# Reading a minibinder's interface with an SMI1/KNR4 family protein

We begin with a 68-residue minibinder that lays two helices against a mostly loop-built surface of its target, an SMI1/KNR4 family protein. Every structure and binding effect here is a computed prediction, and none is an experimental result.

The starting design: YSSSEPLTPEQWAEFREIMGGKIVKQLRYYIKDNPDASEEEIEEYLEELFEHYVKKFKRKLVLREVLQ

The target: MRTANPTTIVELWRSGRAPAWDGLYRADGSARGAQVDGDELSWFELGEPLDLDALLAASPDHVTEVGMPPDRVVALRDGSGYVGCGEGALGADGFFARFDEDHDVVWLVFLSDSNPFERVSVDGSLATFTNNLGNTLTVDLDDPDFAP

The predicted pose of the binder on its target:
């Protein structure tokens, strides 16, 4: 059964990598496009479904190394896991993600134009991620479309 | 599209339109954060930025083909 094996996003994260297309990638193998207006973070939207495996079949080298320093991770108060954030390459890429209590990825959002995310805070179900310019992006952890 | 193929003239024009301002902005951030950087260090960073943004553009082209 395919559900017994880690999906592509889980395998990539375990090797310190992420897909280099702007998107939301879930541990169940589903994915959607994601878009931000650049490093101002004035708006953030989820888009249409993506097929990560098809994208990687067409261009297998479009993954990037990512880094998540320990000070960019916070534990969720309900004990369900963690949220964290970090950076990709060369000062333009950023990501934020949710992890389960075993530190496996639940979902990851990669944004090639957000700049690095340097800080995360959680207030109730709302997670706020701050990039290296001081701009913020807030998502509702309890909303599958992330609408605050 | 194949990420190993050279871009066409039309694709280079779109690259400039979409990515040119982003490259300049990131270079300005680098210079502000590294006021003592030599001309050689700035040129090396710019070369890395250019290659990075060409890869980003090629990823956009792949996405267009898959979504068709």
């Amino acid at each position: 059964m395919r559900t017994a094996n880690p999906t592509t996003i889980v395998e990539l994260w375990r090797s310190g990598r992420a897909p280099a297309w702007d998107g939301l990638y879930r541990a169940d193998g589903s994915a959607r496009g994601a878009q931000v207006d650049g490093d101002e973070l004035s708006w953030f939207e989820l888009g249409e479904p993506l097929d990560l495996d098809a994208l990687l079949a067409a261009s297998p080298d479009h993954v990037t190394e990512v880094g998540m320093p320990p000070d960019r991770v916070v534990a969720l108060r309900d004990g369900s896991g963690y949220v964290g954030c970090g950076e990709g390459a060369l000062g333009a890429d950023g990501f934020f993600a949710r992890f389960d209590e075993d530190h496996d990825v639940v979902w990851l959002v990669f944004l090639s134009d957000s700049n690095p995310f340097e800080r995360v805070s959680v207030d109730g179900s709302l997670a706020t991620f701050t990039n290296n310019l001081g701009n913020t992006l807030t998502v509702d952890l309890d909303d599958p479309d992330f609408a605050p | 599209y194949s990420s190993s193929e050279p871009l066409t003239p039309e694709q280079w024009a779109e690259f400039r339109e979409i990515m040119g301002g982003k490259i300049v902005k990131q270079l300005r951030y680098y210079i502000k954060d590294n006021p003592d950087a030599s001309e050689e260090e700035i040129e090396e960073y710019l070369e890395e930025l250019f290659e990075h943004y060409v890869k980003k553009f090629k990823r956009k082209l792949v996405l267009r083909e898959v979504l068709q």

The binder's first helix makes largely polar contacts: Lys22 pairs with target Asp113, Lys25 and Tyr29 engage Asp39, and Gln26 hydrogen-bonds to Asn115. Along its second helix, Glu48 and His52 meet target Leu90, Lys56 reaches Asp93 and Ser112, and Arg59 lies against Trp21. Beyond them, binder Leu63, Val66 and Leu67 cover a hydrophobic patch formed by target Trp21, Leu50 and Leu55.

## 1. Lys55Arg and Val62Ala

Our first binder mutant, Lys55Arg with Val62Ala, is predicted to be deleterious. Lys55 only grazes target His62, while Val62 rests on Ser59. The mutant cannot be placed reliably on the target. Alanine may offer too little surface, but either mutation could be responsible, and we keep the starting design.

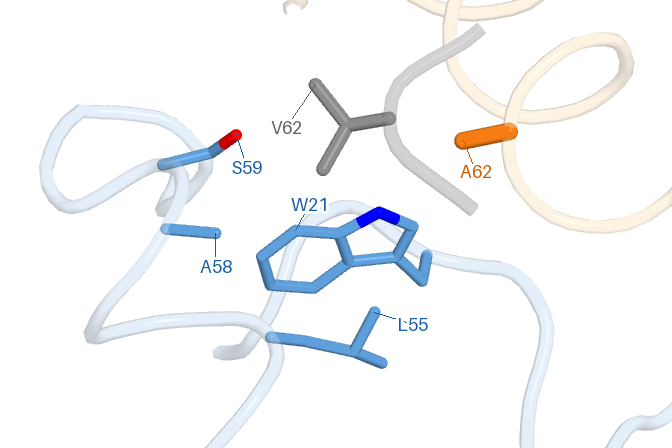
Val62Ala near target Leu55 and Ser59, with the old side chain gray, the new one orange and target residues blue. Throughout, dashed lines are the polar contacts of just the one model drawn; a bond that most other predictions lack is treated as absent in the text.

## 2. Lys58Asn and Leu63Phe

With Lys58Asn and Leu63Phe, predicted binding is weaker. Lys58 hardly reaches target His62, whereas Leu63 nestles against Trp21 and Leu55. A rigid ring might fit poorly there, though without a dependable pose that remains a guess.

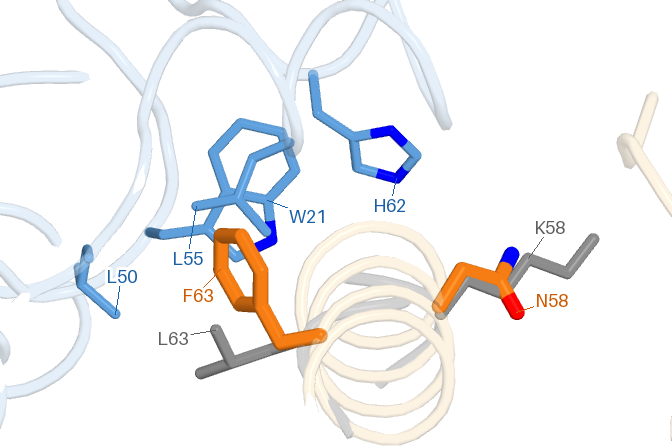
Leu63Phe and Lys58Asn, overlaid on the earlier pose, with target Trp21, Leu55 and His62.

## 3. Lys25Arg

Lys25Arg alone is predicted to be harmful. The lysine forms a salt bridge with target Asp39, and the mutant's placement is uncertain. Since arginine keeps the charge, we can infer that shape matters here too.

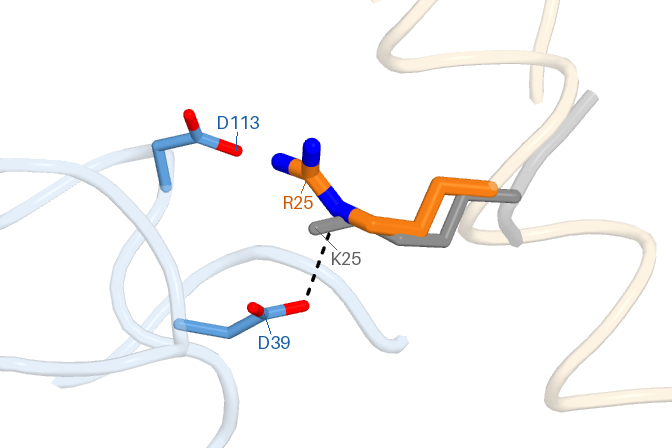
Lys25Arg with target Asp39 and Asp113.

## 4. Tyr45Arg

Tyr45Arg brings a predicted gain and becomes the best design so far. Both side chains merely brush target Leu90, so the contacts at this stage don't explain the improvement.

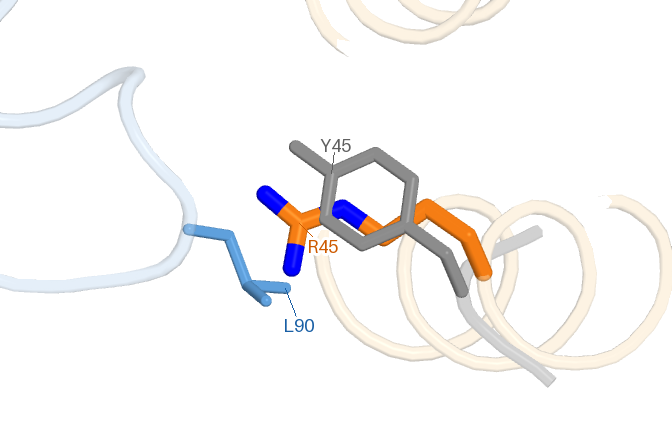
Tyr45Arg beside target Leu90.

## 5. Lys22Gly and Val62Tyr

Adding Lys22Gly and Val62Tyr to that design gives a large predicted loss, with no trustworthy pose. Glycine cannot make the lysine's salt bridge to target Asp113 and tends to loosen helices, while tyrosine may crowd the spot where valine meets Ser59. We can't separate these effects.

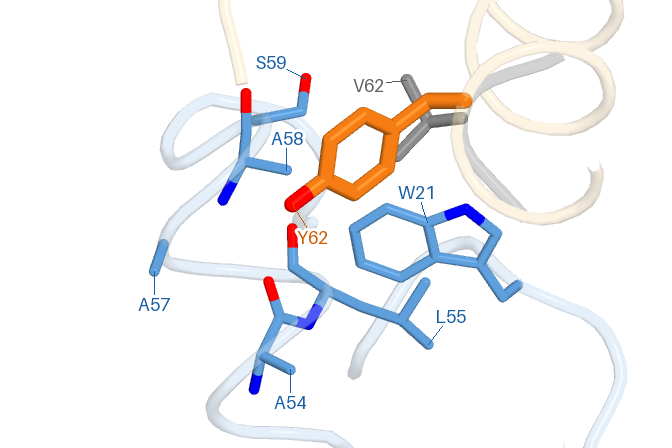
Val62Tyr, overlaid on the earlier pose, with target Leu55, Ala58 and Ser59.

## 6. Tyr29Phe and Lys58Met

Tyr29Phe with Lys58Met is predicted to be strongly deleterious. Tyr29 leans on target Leu133 and hydrogen-bonds to Asp39, while Lys58 only skims His62. Phenylalanine lacks the hydroxyl for that bond, a plausible cause, although the mutations come together and the resulting pose is unreliable.

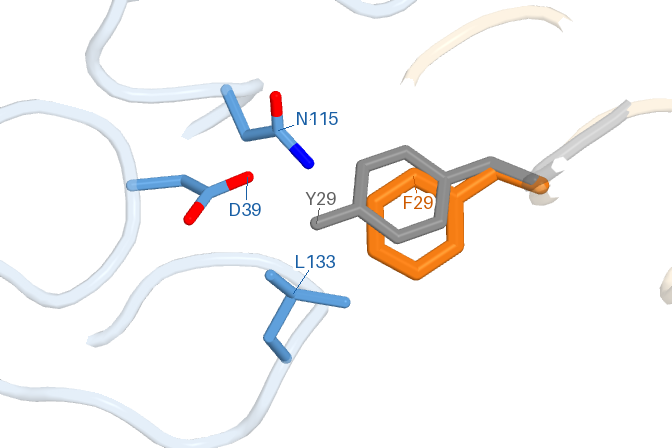
Tyr29Phe, overlaid on the earlier pose, with target Asp39, Asn115 and Leu133.

## 7. Lys22Arg and Arg59Glu

Predicted binding is far weaker with Lys22Arg and Arg59Glu. Arg59 fits against target Ala20, Trp21 and His62, hydrogen-bonding to the Ala20 backbone. The mutant finds no convincing position. Arginine at 22 could in principle still pair with target Asp113, so suspicion falls on the shorter, negative glutamate, in the neighborhood of target Asp22.

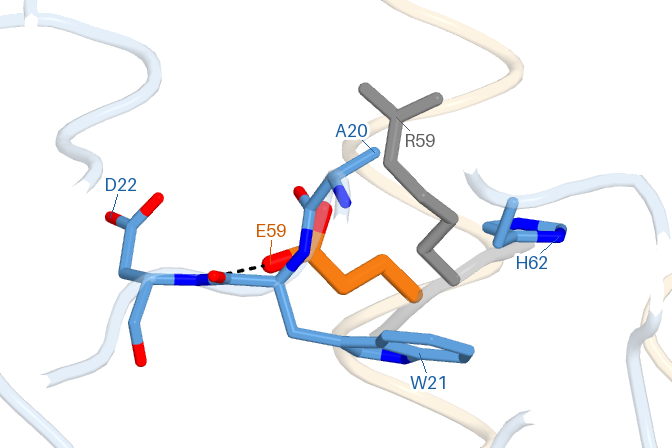
Arg59Glu with target Ala20, Trp21, Asp22 and His62.

## 8. Gly20Thr and Leu67Gln

Gly20Thr and Leu67Gln produce a large predicted gain, and we carry both forward. Binder position 20 has no steady target contact before or after, though replacing glycine may stiffen the helix. At 67, leucine's packing against target Leu50 gives way to glutamine's glancing contact with Pro49 and Leu50. A polar residue may suit this edge, but the contacts don't account for such a gain, and neither mutation can claim it alone.

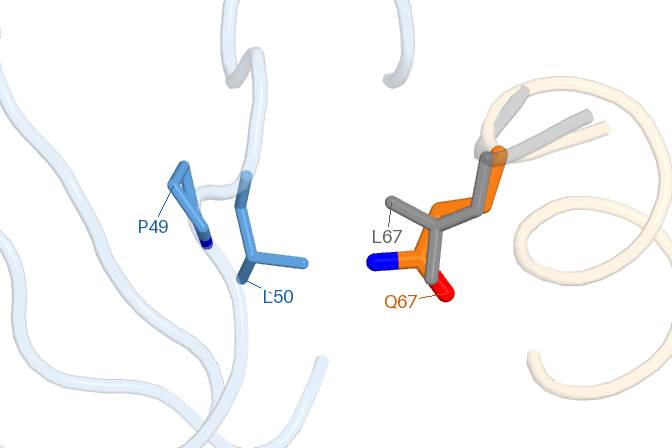
Leu67Gln with target Pro49 and Leu50.

## 9. Tyr1Phe and Val66Leu

Tyr1Phe with Val66Leu is predicted to be harmful. Neither residue at position 1 holds on to the target. Leu66 keeps valine's contact with target Leu55 and adds Ala58, and packing grows elsewhere too. However, binder Lys56 loses a salt bridge to Asp113, and Arg59 its backbone hydrogen bond to Trp21. Perhaps the larger side chain nudges the helix away from those partners.

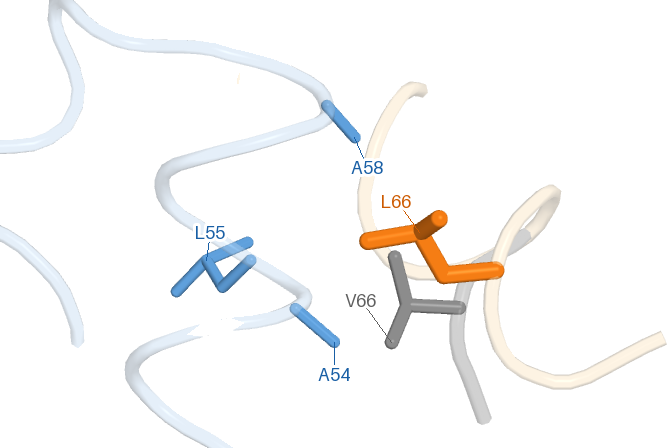
Val66Leu with target Ala54, Leu55 and Ala58.

## 10. Glu48Leu and Lys60Glu

Glu48Leu and Lys60Glu are together predicted to be beneficial, and both join the best design so far. Position 48 still touches target Leu90, and position 60 has no steady partner either way. Leucine is a more natural neighbor for Leu90 than a charged glutamate, which may explain the gain, though Glu60 could contribute. Notice that the pair comes out ahead even as binder Lys56 loses its hydrogen bond to the target Ser112 backbone.

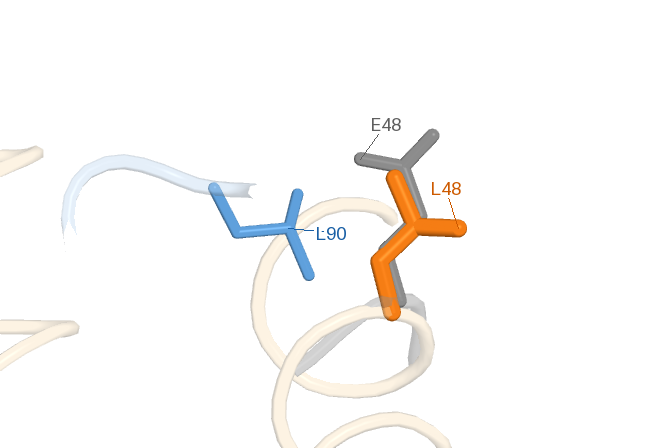
Glu48Leu beside target Leu90.

## 11. His52Lys

His52Lys is predicted to be neutral. Lysine preserves the contact with target Leu90 and adds a salt bridge to Asp93, while binder Val66 picks up Ala54. The cost of stripping water from the charges may cancel the bridge's benefit. We keep the histidine.

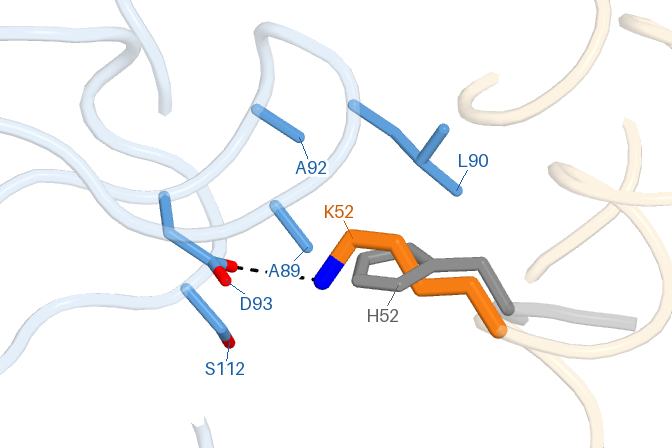
His52Lys with target Leu90 and Asp93.

## 12. Tyr1Trp and Arg45Val

With Tyr1Trp and Arg45Val, we see a predicted loss. In the best design so far, Arg45 now lies along target Leu90 and hydrogen-bonds to its backbone, while Tyr1 grazes Ala58, Ser59 and Asp61. Neither replacement keeps a steady contact, although binder Ser3 gains a hydrogen bond to Ser59. Losing arginine's reach and hydrogen bond seems the likelier cause.

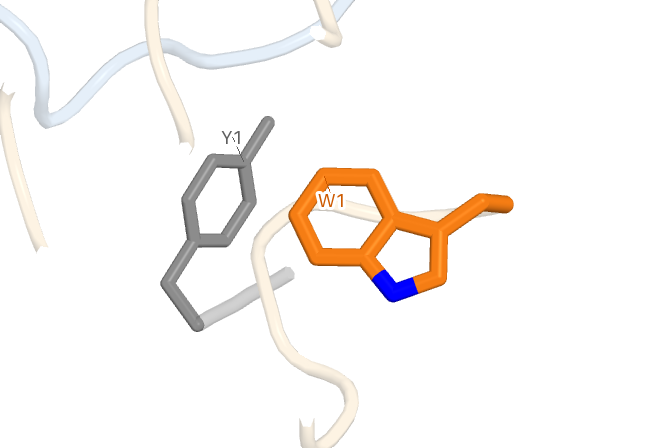
Tyr1Trp, with the old binder overlaid on the new pose and no target residue near enough to draw.

## 13. Ser3Met

Ser3Met is predicted to be harmless, but offers no advantage and is left behind. Serine's faint contacts with target Ser59 and His62 become firmer packing against His62, while binder Lys56 loses its salt bridge to Asp113. The two changes may offset each other.

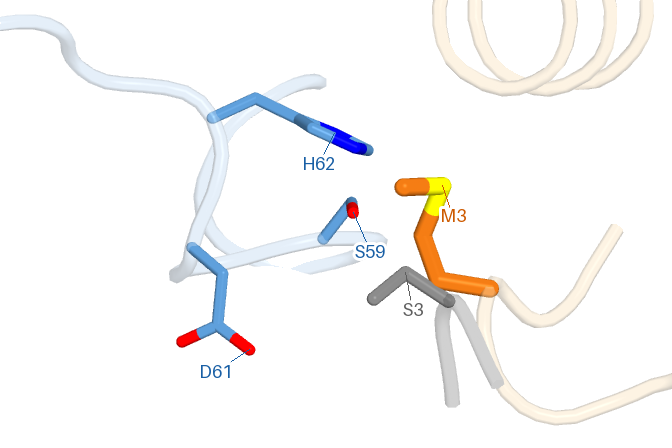
Ser3Met with target Ser59, Asp61 and His62.

## 14. His52Leu and Val66Met

His52Leu with Val66Met makes predicted binding weaker. Both touch more of the target: Leu52 adds Ala89 to Leu90, and Met66 adds Ala54 to Leu55. Meanwhile binder Lys56 trades Asp113 for Asp93 and moves its hydrogen bond to the Ser112 backbone, and Ser3 bonds to Ser59. As in mutant 9, a larger residue at 66 accompanies a rearranged Lys56, suggesting that bulk there disturbs how the helix sits.

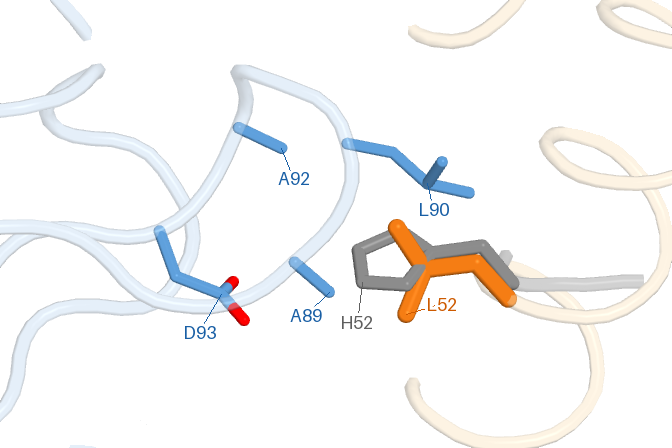
His52Leu with target Ala89, Leu90 and Asp93.

## 15. Gln67Ile

Gln67Ile is predicted to be deleterious. Where glutamine only skirts target Pro49 and Leu50, isoleucine settles against Leu50, much as the original leucine does. This single mutation supports the idea from mutant 8 that the helix end prefers a polar residue, even at the expense of packing.

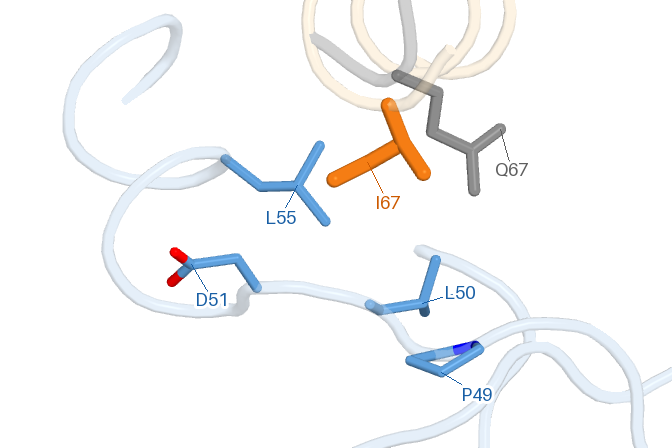
Gln67Ile with target Pro49, Leu50 and Asp51.

## 16. Tyr1Phe and Leu63Met

Tyr1Phe and Leu63Met leave predicted binding about the same, and neither is kept. Phe1 gives up tyrosine's light contacts. Met63 retains target Trp21 and Leu55 and adds Leu50, while binder Val66 gains Ala54. Flexible methionine may adapt to this patch more easily than the phenylalanine of mutant 2.

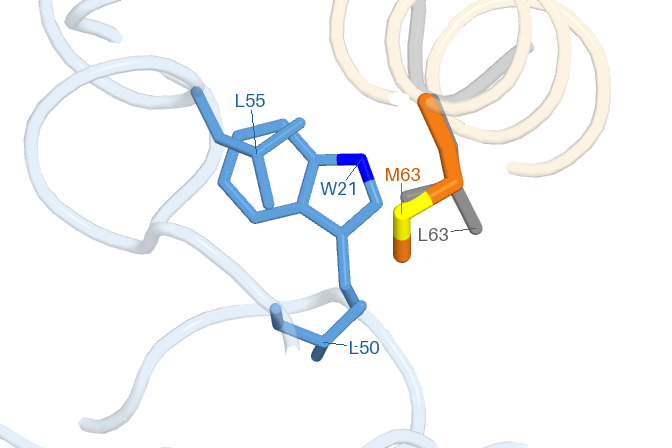
Leu63Met with target Trp21, Leu50 and Leu55.

## 17. Tyr1Phe and Lys22Leu

Tyr1Phe with Lys22Leu is predicted to be neutral, so the best design so far stands. Phe1 again has no steady partner, and Leu22 scarcely reaches target Asp113, giving up the salt bridge. That bridge therefore looks dispensable, and its loss alone is unlikely to explain mutant 5.

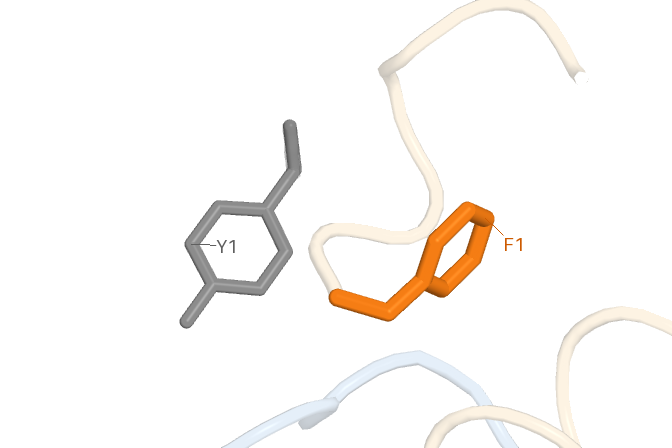
Tyr1Phe, with the old binder overlaid on the new pose and no target residue within drawing range.

## What this target wants

The best design overall is mutant 10, carrying Gly20Thr, Tyr45Arg, Glu48Leu, Lys60Glu and Leu67Gln. Its predicted binding is far stronger than the starting design's, and its interface is modelled with confidence.

The final design: YSSSEPLTPEQWAEFREIMTGKIVKQLRYYIKDNPDASEEEIEERLELLFEHYVKKFKRELVLREVQQ

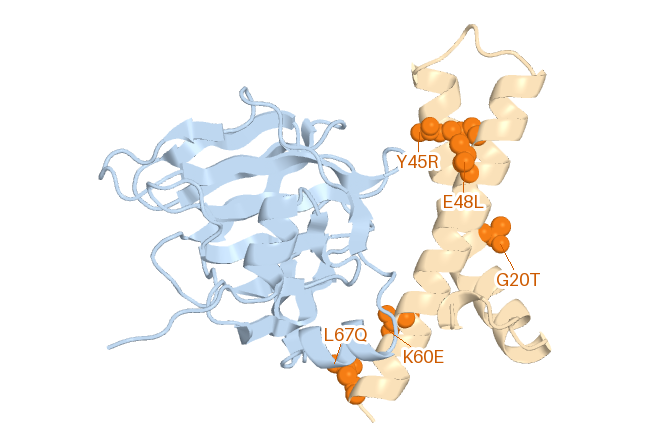
The final complex, with the target pale blue, the binder pale orange and side chains that differ from the start as orange spheres.

So what should we take away? The predictions favor covering two hydrophobic areas. Around target Leu90 sit binder Leu48, Leu49 and His52, with Arg45 long enough to bond to the target's backbone; lysine also serves at 52. At target Trp21 and Leu55, they favor leucine or methionine at binder position 63 and a compact valine at 66, with another valine at 62 beside target Ser59.

They also favor specific polar partners: binder Lys25 and Tyr29 for target Asp39, Gln26 for Asn115, Lys56 for Ser112 and Asp113, and Arg59 for the Ala20 and Trp21 loop. Support for these varies, since only Lys25 is mutated alone, and Gln26 and Lys56 are never changed.

On the binder, the predictions argue against arginine at 25 and isoleucine at 67. Less directly, the paired mutations caution against a negative charge at 59, removing the hydroxyl at 29, a short side chain at 45, aromatic rings at 62 or 63, and extra bulk at 66. On this surface, touching more of the target often brings no predicted gain.